The binding site on this polyketide cyclase/dehydrase from Lentilactobacillus otakiensis poses a problem of mixed chemistry. A helix exposes leucine, isoleucine and proline side chains, with charged groups further along it and in the neighbouring loops. A binder has to cover the nonpolar surface while accommodating polar groups that are costly to remove from water. All structures and binding outcomes described here come from computation, not from experiment.

Target sequence: MKNQIFINFIDVHANVQNVRKVIANPGELLKWVPEISSIDSDQSLFTVHRAKGALNHFETIQVENKGDKIIYRSTKGRLEYDLEFQIESGDSLTQVMETLFVDTEHTKIPIKLLAPIAKHAFSENLSNLGRIIESQTVK

Starting design, a 63-residue minibinder: MLEELLAAFRNAEKEVDSVSLEIVRMYFEIFENVYRRYFRDDPEGRRLYLRLKRKLEEKLRRS

Modelled complex:
């Protein structure tokens, strides 16, 4: 069973379809997650490499797209997790809630100690996502 | 929210003697990165980082 570890939020000044489109494609992670050095895709499976200092130097991501909810299912890294994006249209903006889930009973990582570090890193990346999308839509 | 990151340094230091060498090596990488990104110019952060680093290095040396 996976437990909720943290929640992050942003507002993105772009239409909801554009926000969903970017999040649904893990290949876009290269644009908004600066520590990612490469992403290789094979059909629906994405292999992600990160720079030194990251918790997962290597992982594979599968995406489950449920429309308003998009889930990255990460395996094969030091930390296995689900990263859930809940994406809702608000008044003239899009609201994104990002939630990390981890199977705390089977993880070998001290996730409760590392959670603040992960939360902050994911929040910075989420902020980058918003900026990238907004820069693409304001021309 | 940097206070939560500083608390992580303190908490990691308390656990060094009870965690595996694999975790010690991971702490070394992660906390060096956190220090470099957020606390280079913070005397409290520098003190906590150097204290943790010393303890991690001693445990690695004994293995």

The binder's first helix lies against target L113, P116, I117 and H120. Its second helix sets M26, Y27, I30 and F31 against a surface that includes target L55, P110, L113, L114 and I117. On either side, binder E29 reaches target H57 and R78, and binder R37 and Y38 reach target E124.

## Variant 1: A8I/Y27T/I30A

A8I/Y27T/I30A gives a large predicted loss relative to the starting design. Originally, binder A8 touches target I117, Y27 covers P110 and L113, and I30 meets L55, L114 and I117. The variant cannot be placed reliably on the target. Shrinking two large side chains probably removes hydrophobic contact, although crowding by I8 may also contribute.

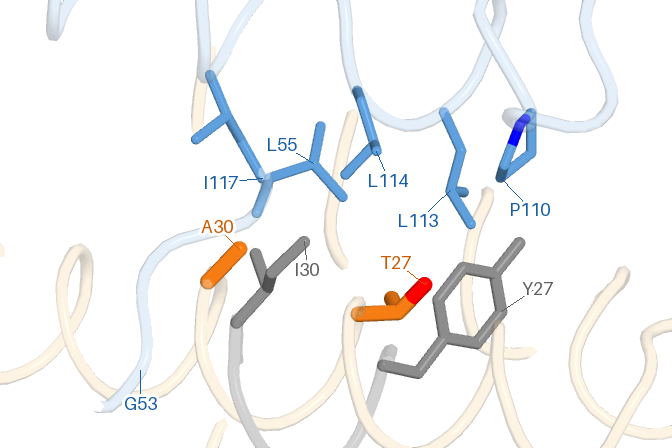
Binder mutations I30A and Y27T, with old side chains gray and new ones orange, near target L55, P110, L113, L114 and I117 in blue. Throughout, dashed lines are the polar contacts of just the one model drawn; the text counts only contacts that most of the models share.

## Variant 2: E15D/F28L

Predicted affinity is higher with E15D/F28L. Binder E15 rests against target L113, which the shorter aspartate only grazes, and position 28 has no persistent target contact with either side chain. The contacts do not explain the gain. Both mutations are carried forward.

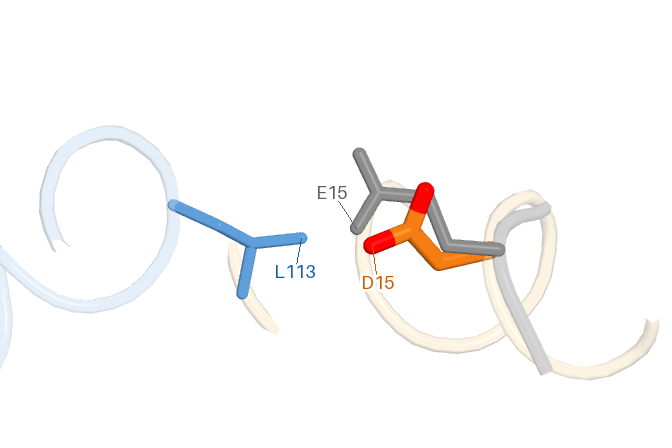
Binder mutation E15D beside target L113.

## Variant 3: M26I/Y27R

With M26I/Y27R, computed binding goes down sharply from the best design so far. Binder M26 had contacted target R78, I109, P110 and L114, while Y27 lay over P110 and L113. No dependable bound arrangement emerges for the variant. A charged arginine is plausibly a poor substitute for an aromatic ring on this nonpolar patch, but its effect is not separated from that of M26I.

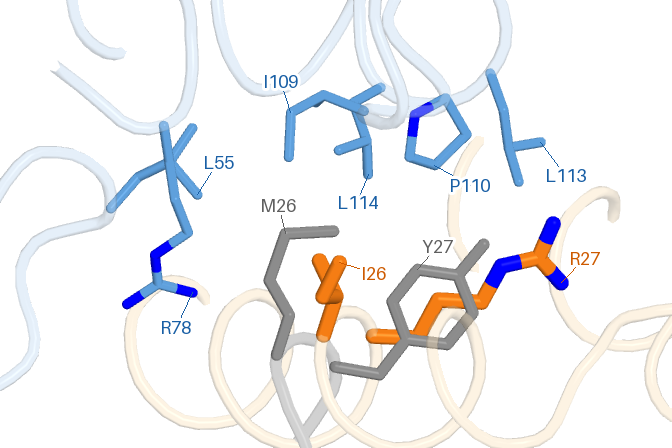
Binder mutations M26I and Y27R near target R78, I109, P110, L113 and L114.

## Variant 4: L5I/R25E

L5I/R25E is predicted to boost binding, and both mutations are kept. Binder I5 meets target P116, I117 and H120 just as leucine did, and position 25 makes no lasting contact before or after. Elsewhere, binder M26 gains contact with target L55 and binder E29 with target K52 and G53, while binder A8 and I30 lose target I117. The branched isoleucine may adjust the fit, or glutamate may suit the target's basic loops better than arginine does.

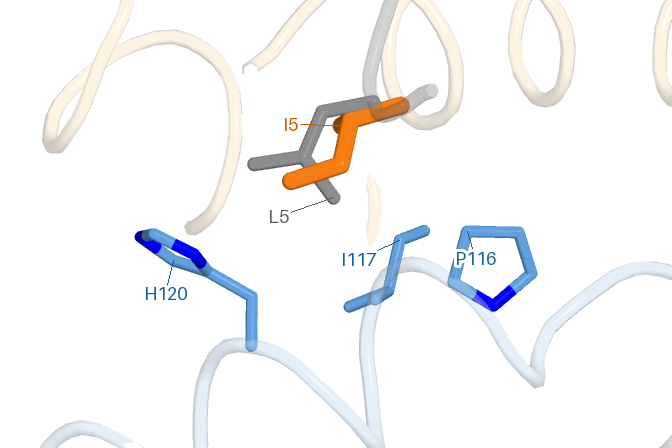
Binder mutation L5I against target P116, I117 and H120.

## Variant 5: E29D/V34I

Predicted binding is much weaker for E29D/V34I. Binder D29 retains the hydrogen bonds to target H57 and the G53 backbone and the salt bridge to R78, losing only the contact with K52. Binder residue 34 still touches target I117. So similar a set of contacts does not account for so large a loss, though a shorter acid might strain the polar bonds and a larger residue at 34 might crowd the interface.

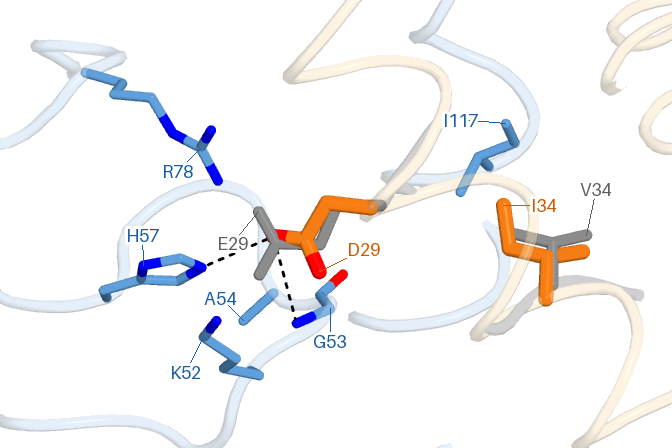
Binder mutations E29D and V34I with target K52, G53, H57, R78 and I117.

## Variant 6: M1D/M26I/V34A

M1D/M26I/V34A brings a predicted gain and becomes the best design so far. Binder D1 brushes target H120, where methionine had no stable contact. Binder residue 26 exchanges target L55, I109 and P110 for R78, and A34 still reaches target I117.

Binder Y27, I30 and F31 gain contacts with target L114, I117 and L113, respectively, while E29 loses target K52. The smaller residue at 34 may let the helix settle closer, although no mutation is tested alone. Since M26I is tolerated here, Y27R is the likelier cause of the loss in variant 3.

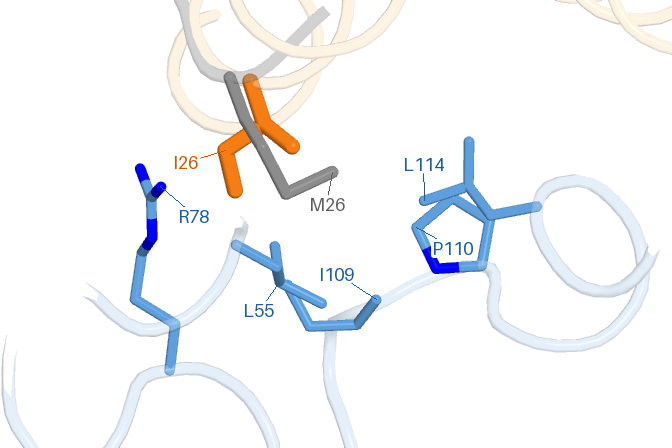
Binder mutation M26I among target L55, R78, I109 and P110.

## Variant 7: I23L/E29L/N33D

Predicted affinity is far lower with I23L/E29L/N33D. Binder L29 lies against target G53 and R78 but cannot form glutamate's hydrogen bonds or salt bridge. Binder residue 23 shifts from target P110 to K108, and residue 33 leaves G53 for a glancing contact with I117. Binder E25 now pairs with target R78, apparently without compensating. The lost polar bonds at 29 are a likely contributor.

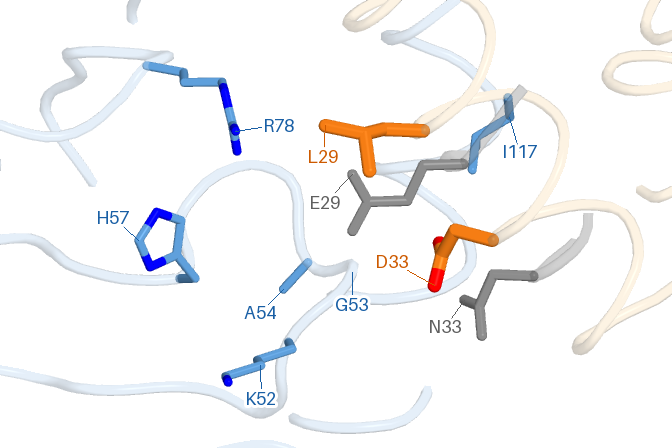
Binder mutations E29L and N33D near target G53, H57, R78 and I117.

## Variant 8: N11I/R37V

N11I/R37V is predicted to diminish binding. Binder I11 touches target L113 as asparagine did, whereas V37 gives up the salt bridge to target E124 and finds no other partner. Binder Y27 and F31 also lose target L114 and L113, respectively, although L2 gains target H120. Removal of the charge pair is the simplest explanation, but N11I may share responsibility.

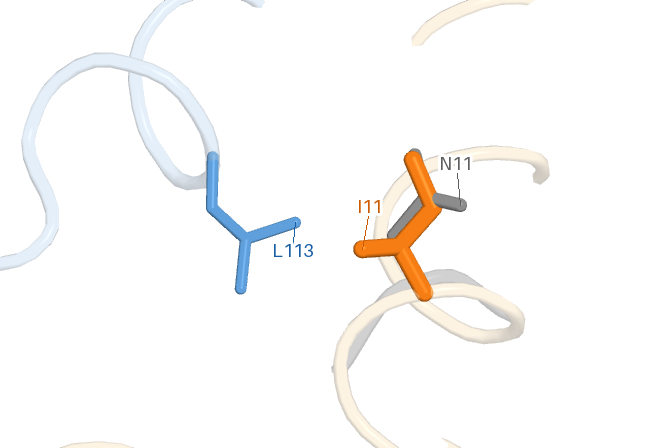
Binder mutation N11I next to target L113.

## Variant 9: A8L/I23A/F31N

A large predicted loss follows A8L/I23A/F31N. In the best design so far, binder A8 skims target L113, I23 contacts P110, and F31 spans L113, L114 and I117. The variant has no reliable bound structure. Small, polar asparagine would cover that hydrocarbon surface poorly, and the other mutations may add to the cost.

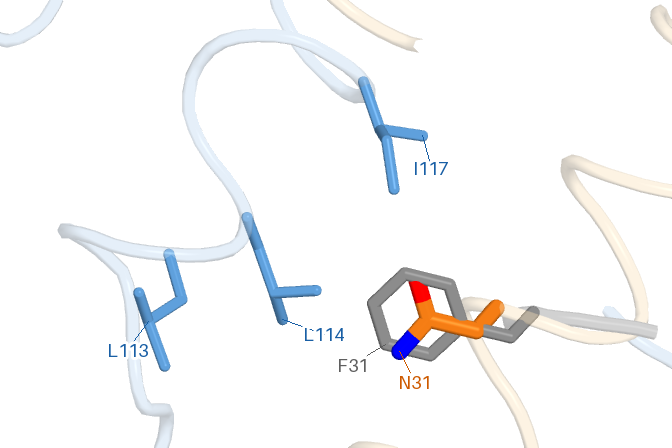
Binder mutation F31N facing target L113, L114 and I117.

## Variant 10: E4D/A12R

Computed binding goes down steeply with E4D/A12R. Binder residue 4 stays on target P116. Where A12 scarcely reached target L113, R12 lies against it and donates a hydrogen bond to its backbone. However, binder N11, Y27 and F31 all lose contact with that leucine. The long arginine may displace them, which would illustrate how a new hydrogen bond can cost more in packing than it returns.

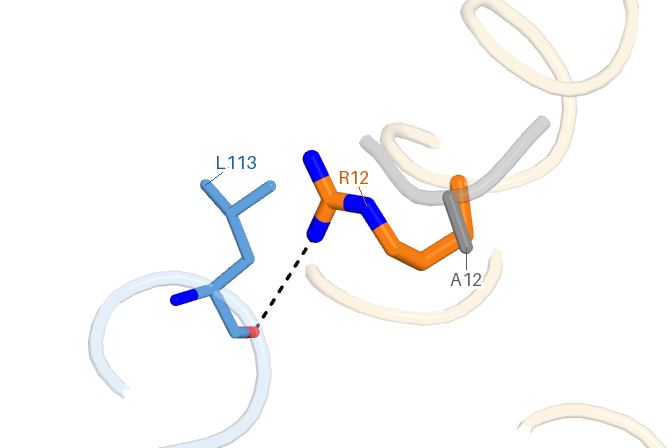
Binder mutation A12R alongside target L113.

## Variant 11: E22A/E29N

For E22A/E29N, predicted binding is weaker. Binder A22 loses a marginal contact with target K108. Binder N29 only grazes target G53, without the hydrogen bonds to G53 and H57 or the salt bridge to R78. Nearby, target L55 meets binder I26 in place of I30. A short, neutral amide seems to lack both the reach and the charge that suit these loops.

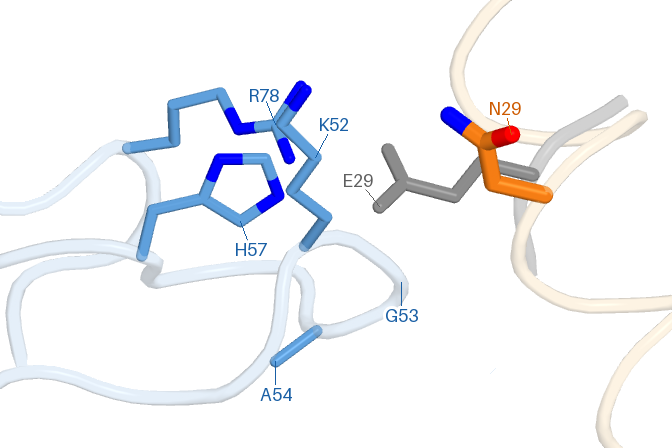
Binder mutation E29N near target G53, H57 and R78.

## Variant 12: I30P/F31L

I30P/F31L is predicted to diminish binding greatly. Binder I30 had bridged target L55 and I117, beside F31 on L113, L114 and I117, and the variant's placement is too uncertain to assign new contacts. Proline lacks the backbone NH needed for helical hydrogen bonding and probably distorts the second helix. Leucine also offers less surface than phenylalanine.

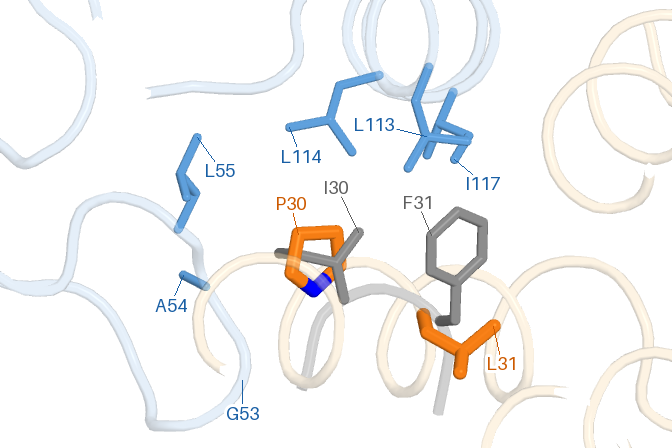
Binder mutations I30P and F31L with target L55, L113, L114 and I117.

## Variant 13: Y27H/F31Y

Y27H/F31Y leaves predicted affinity much lower. Binder H27 keeps target P110 but loses L113 and L114, while Y31 keeps target L114 and I117 but loses L113. On the first helix, binder E4 and I5 part from target P116, and N11 from L113. Both new side chains are aromatic but more polar than those they replace, which suggests that a ring alone is insufficient on this patch.

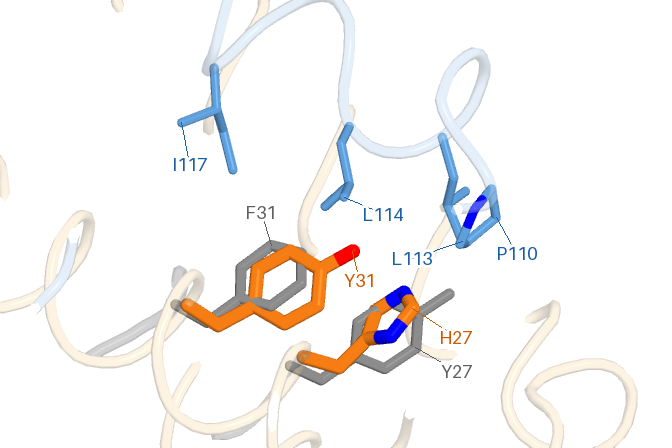
Binder mutations F31Y and Y27H against target P110, L113, L114 and I117.

## Variant 14: Y27W/Y38F

The pair Y27W/Y38F produces a large predicted loss. Despite its size, binder W27 contacts target P110 and L113 but no longer L114. Binder F38 lies against target H120, A121 and E124 but lacks the hydroxyl that bonded to E124. Binder I30 also loses target I117. New hydrogen bonds from binder E4 to target H120 and from R37 to the target A121 backbone do not rescue the variant. Ring shape at 27, the missing hydroxyl, or both could be responsible.

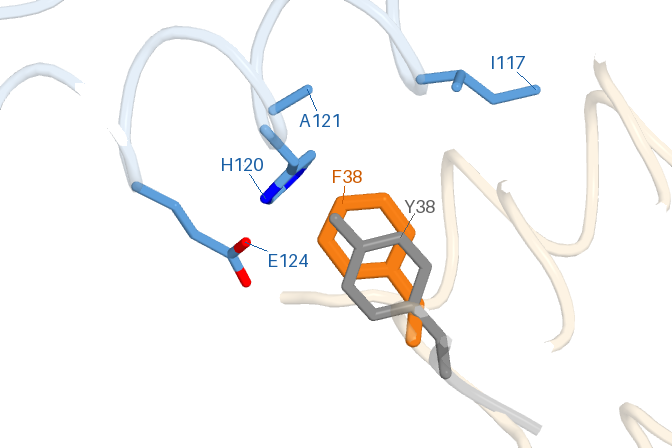
Binder mutation Y38F beside target H120, A121 and E124.

## Variant 15: A12R/F31R/Y38E

Predicted binding is far weaker with A12R/F31R/Y38E, and no credible complex is obtained. Arginine replaces binder F31, which covered target L113, L114 and I117, and glutamate replaces binder Y38, which touched target H120 and bonded to E124. Burying a charge and bringing two acids together are both likely to be unfavorable. A12R also accompanied the loss in variant 10.

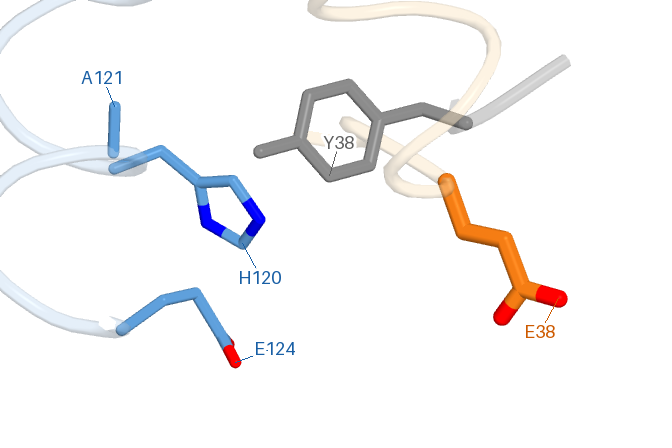
Binder mutation Y38E near target H120, A121 and E124.

## Variant 16: I23V/E29T

With I23V/E29T, computed binding goes down. Binder V23 preserves the contact with target P110. Binder T29 still touches target G53 but forms none of glutamate's polar bonds to G53, H57 and R78, although binder N33 takes up a hydrogen bond to the G53 backbone. The result again suggests that a short, neutral side chain cannot replace this glutamate.

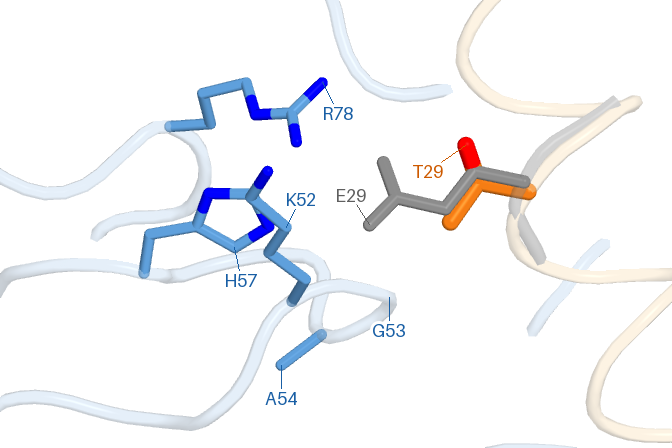
Binder mutation E29T with target G53, H57 and R78.

## The final design and what the site favors

The best design overall is variant 6, which carries M1D/L5I/E15D/R25E/M26I/F28L/V34A. Its predicted affinity is far higher than that of the starting design, and its interface is modelled with confidence.

Final sequence: DLEEILAAFRNAEKDVDSVSLEIVEIYLEIFENAYRRYFRDDPEGRRLYLRLKRKLEEKLRRS

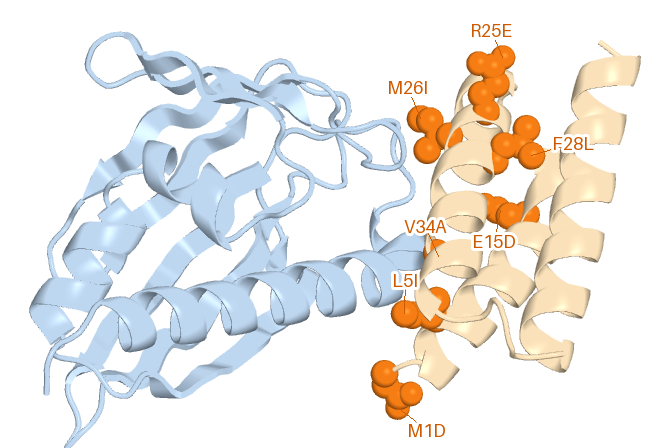
The whole final complex, with the target pale blue, the binder pale orange and side chains that differ from the start shown as orange spheres.

The predictions favor a hydrophobic centre on the binder's second helix, with tyrosine at 27, isoleucine at 30 and phenylalanine at 31 covering target L55, P110, L113, L114 and I117. They also favor polar partners on either side: a long acid at binder position 29 for target G53, H57 and R78, and arginine at 37 and tyrosine at 38 for target E124. Every variant that alters one of these binder residues has weaker predicted binding, although individual roles remain inferences because the mutations come in groups.

The predicted gains arise around this centre, in designs with isoleucine at binder positions 5 and 26, alanine at 34 and acidic residues at the margins. The changes to avoid, on these predictions, are charged, more polar or smaller side chains in the hydrophobic centre, proline within the helix, added bulk at 12, 27 or 34, and any shortening or loss of the groups that bond to the target's polar edges.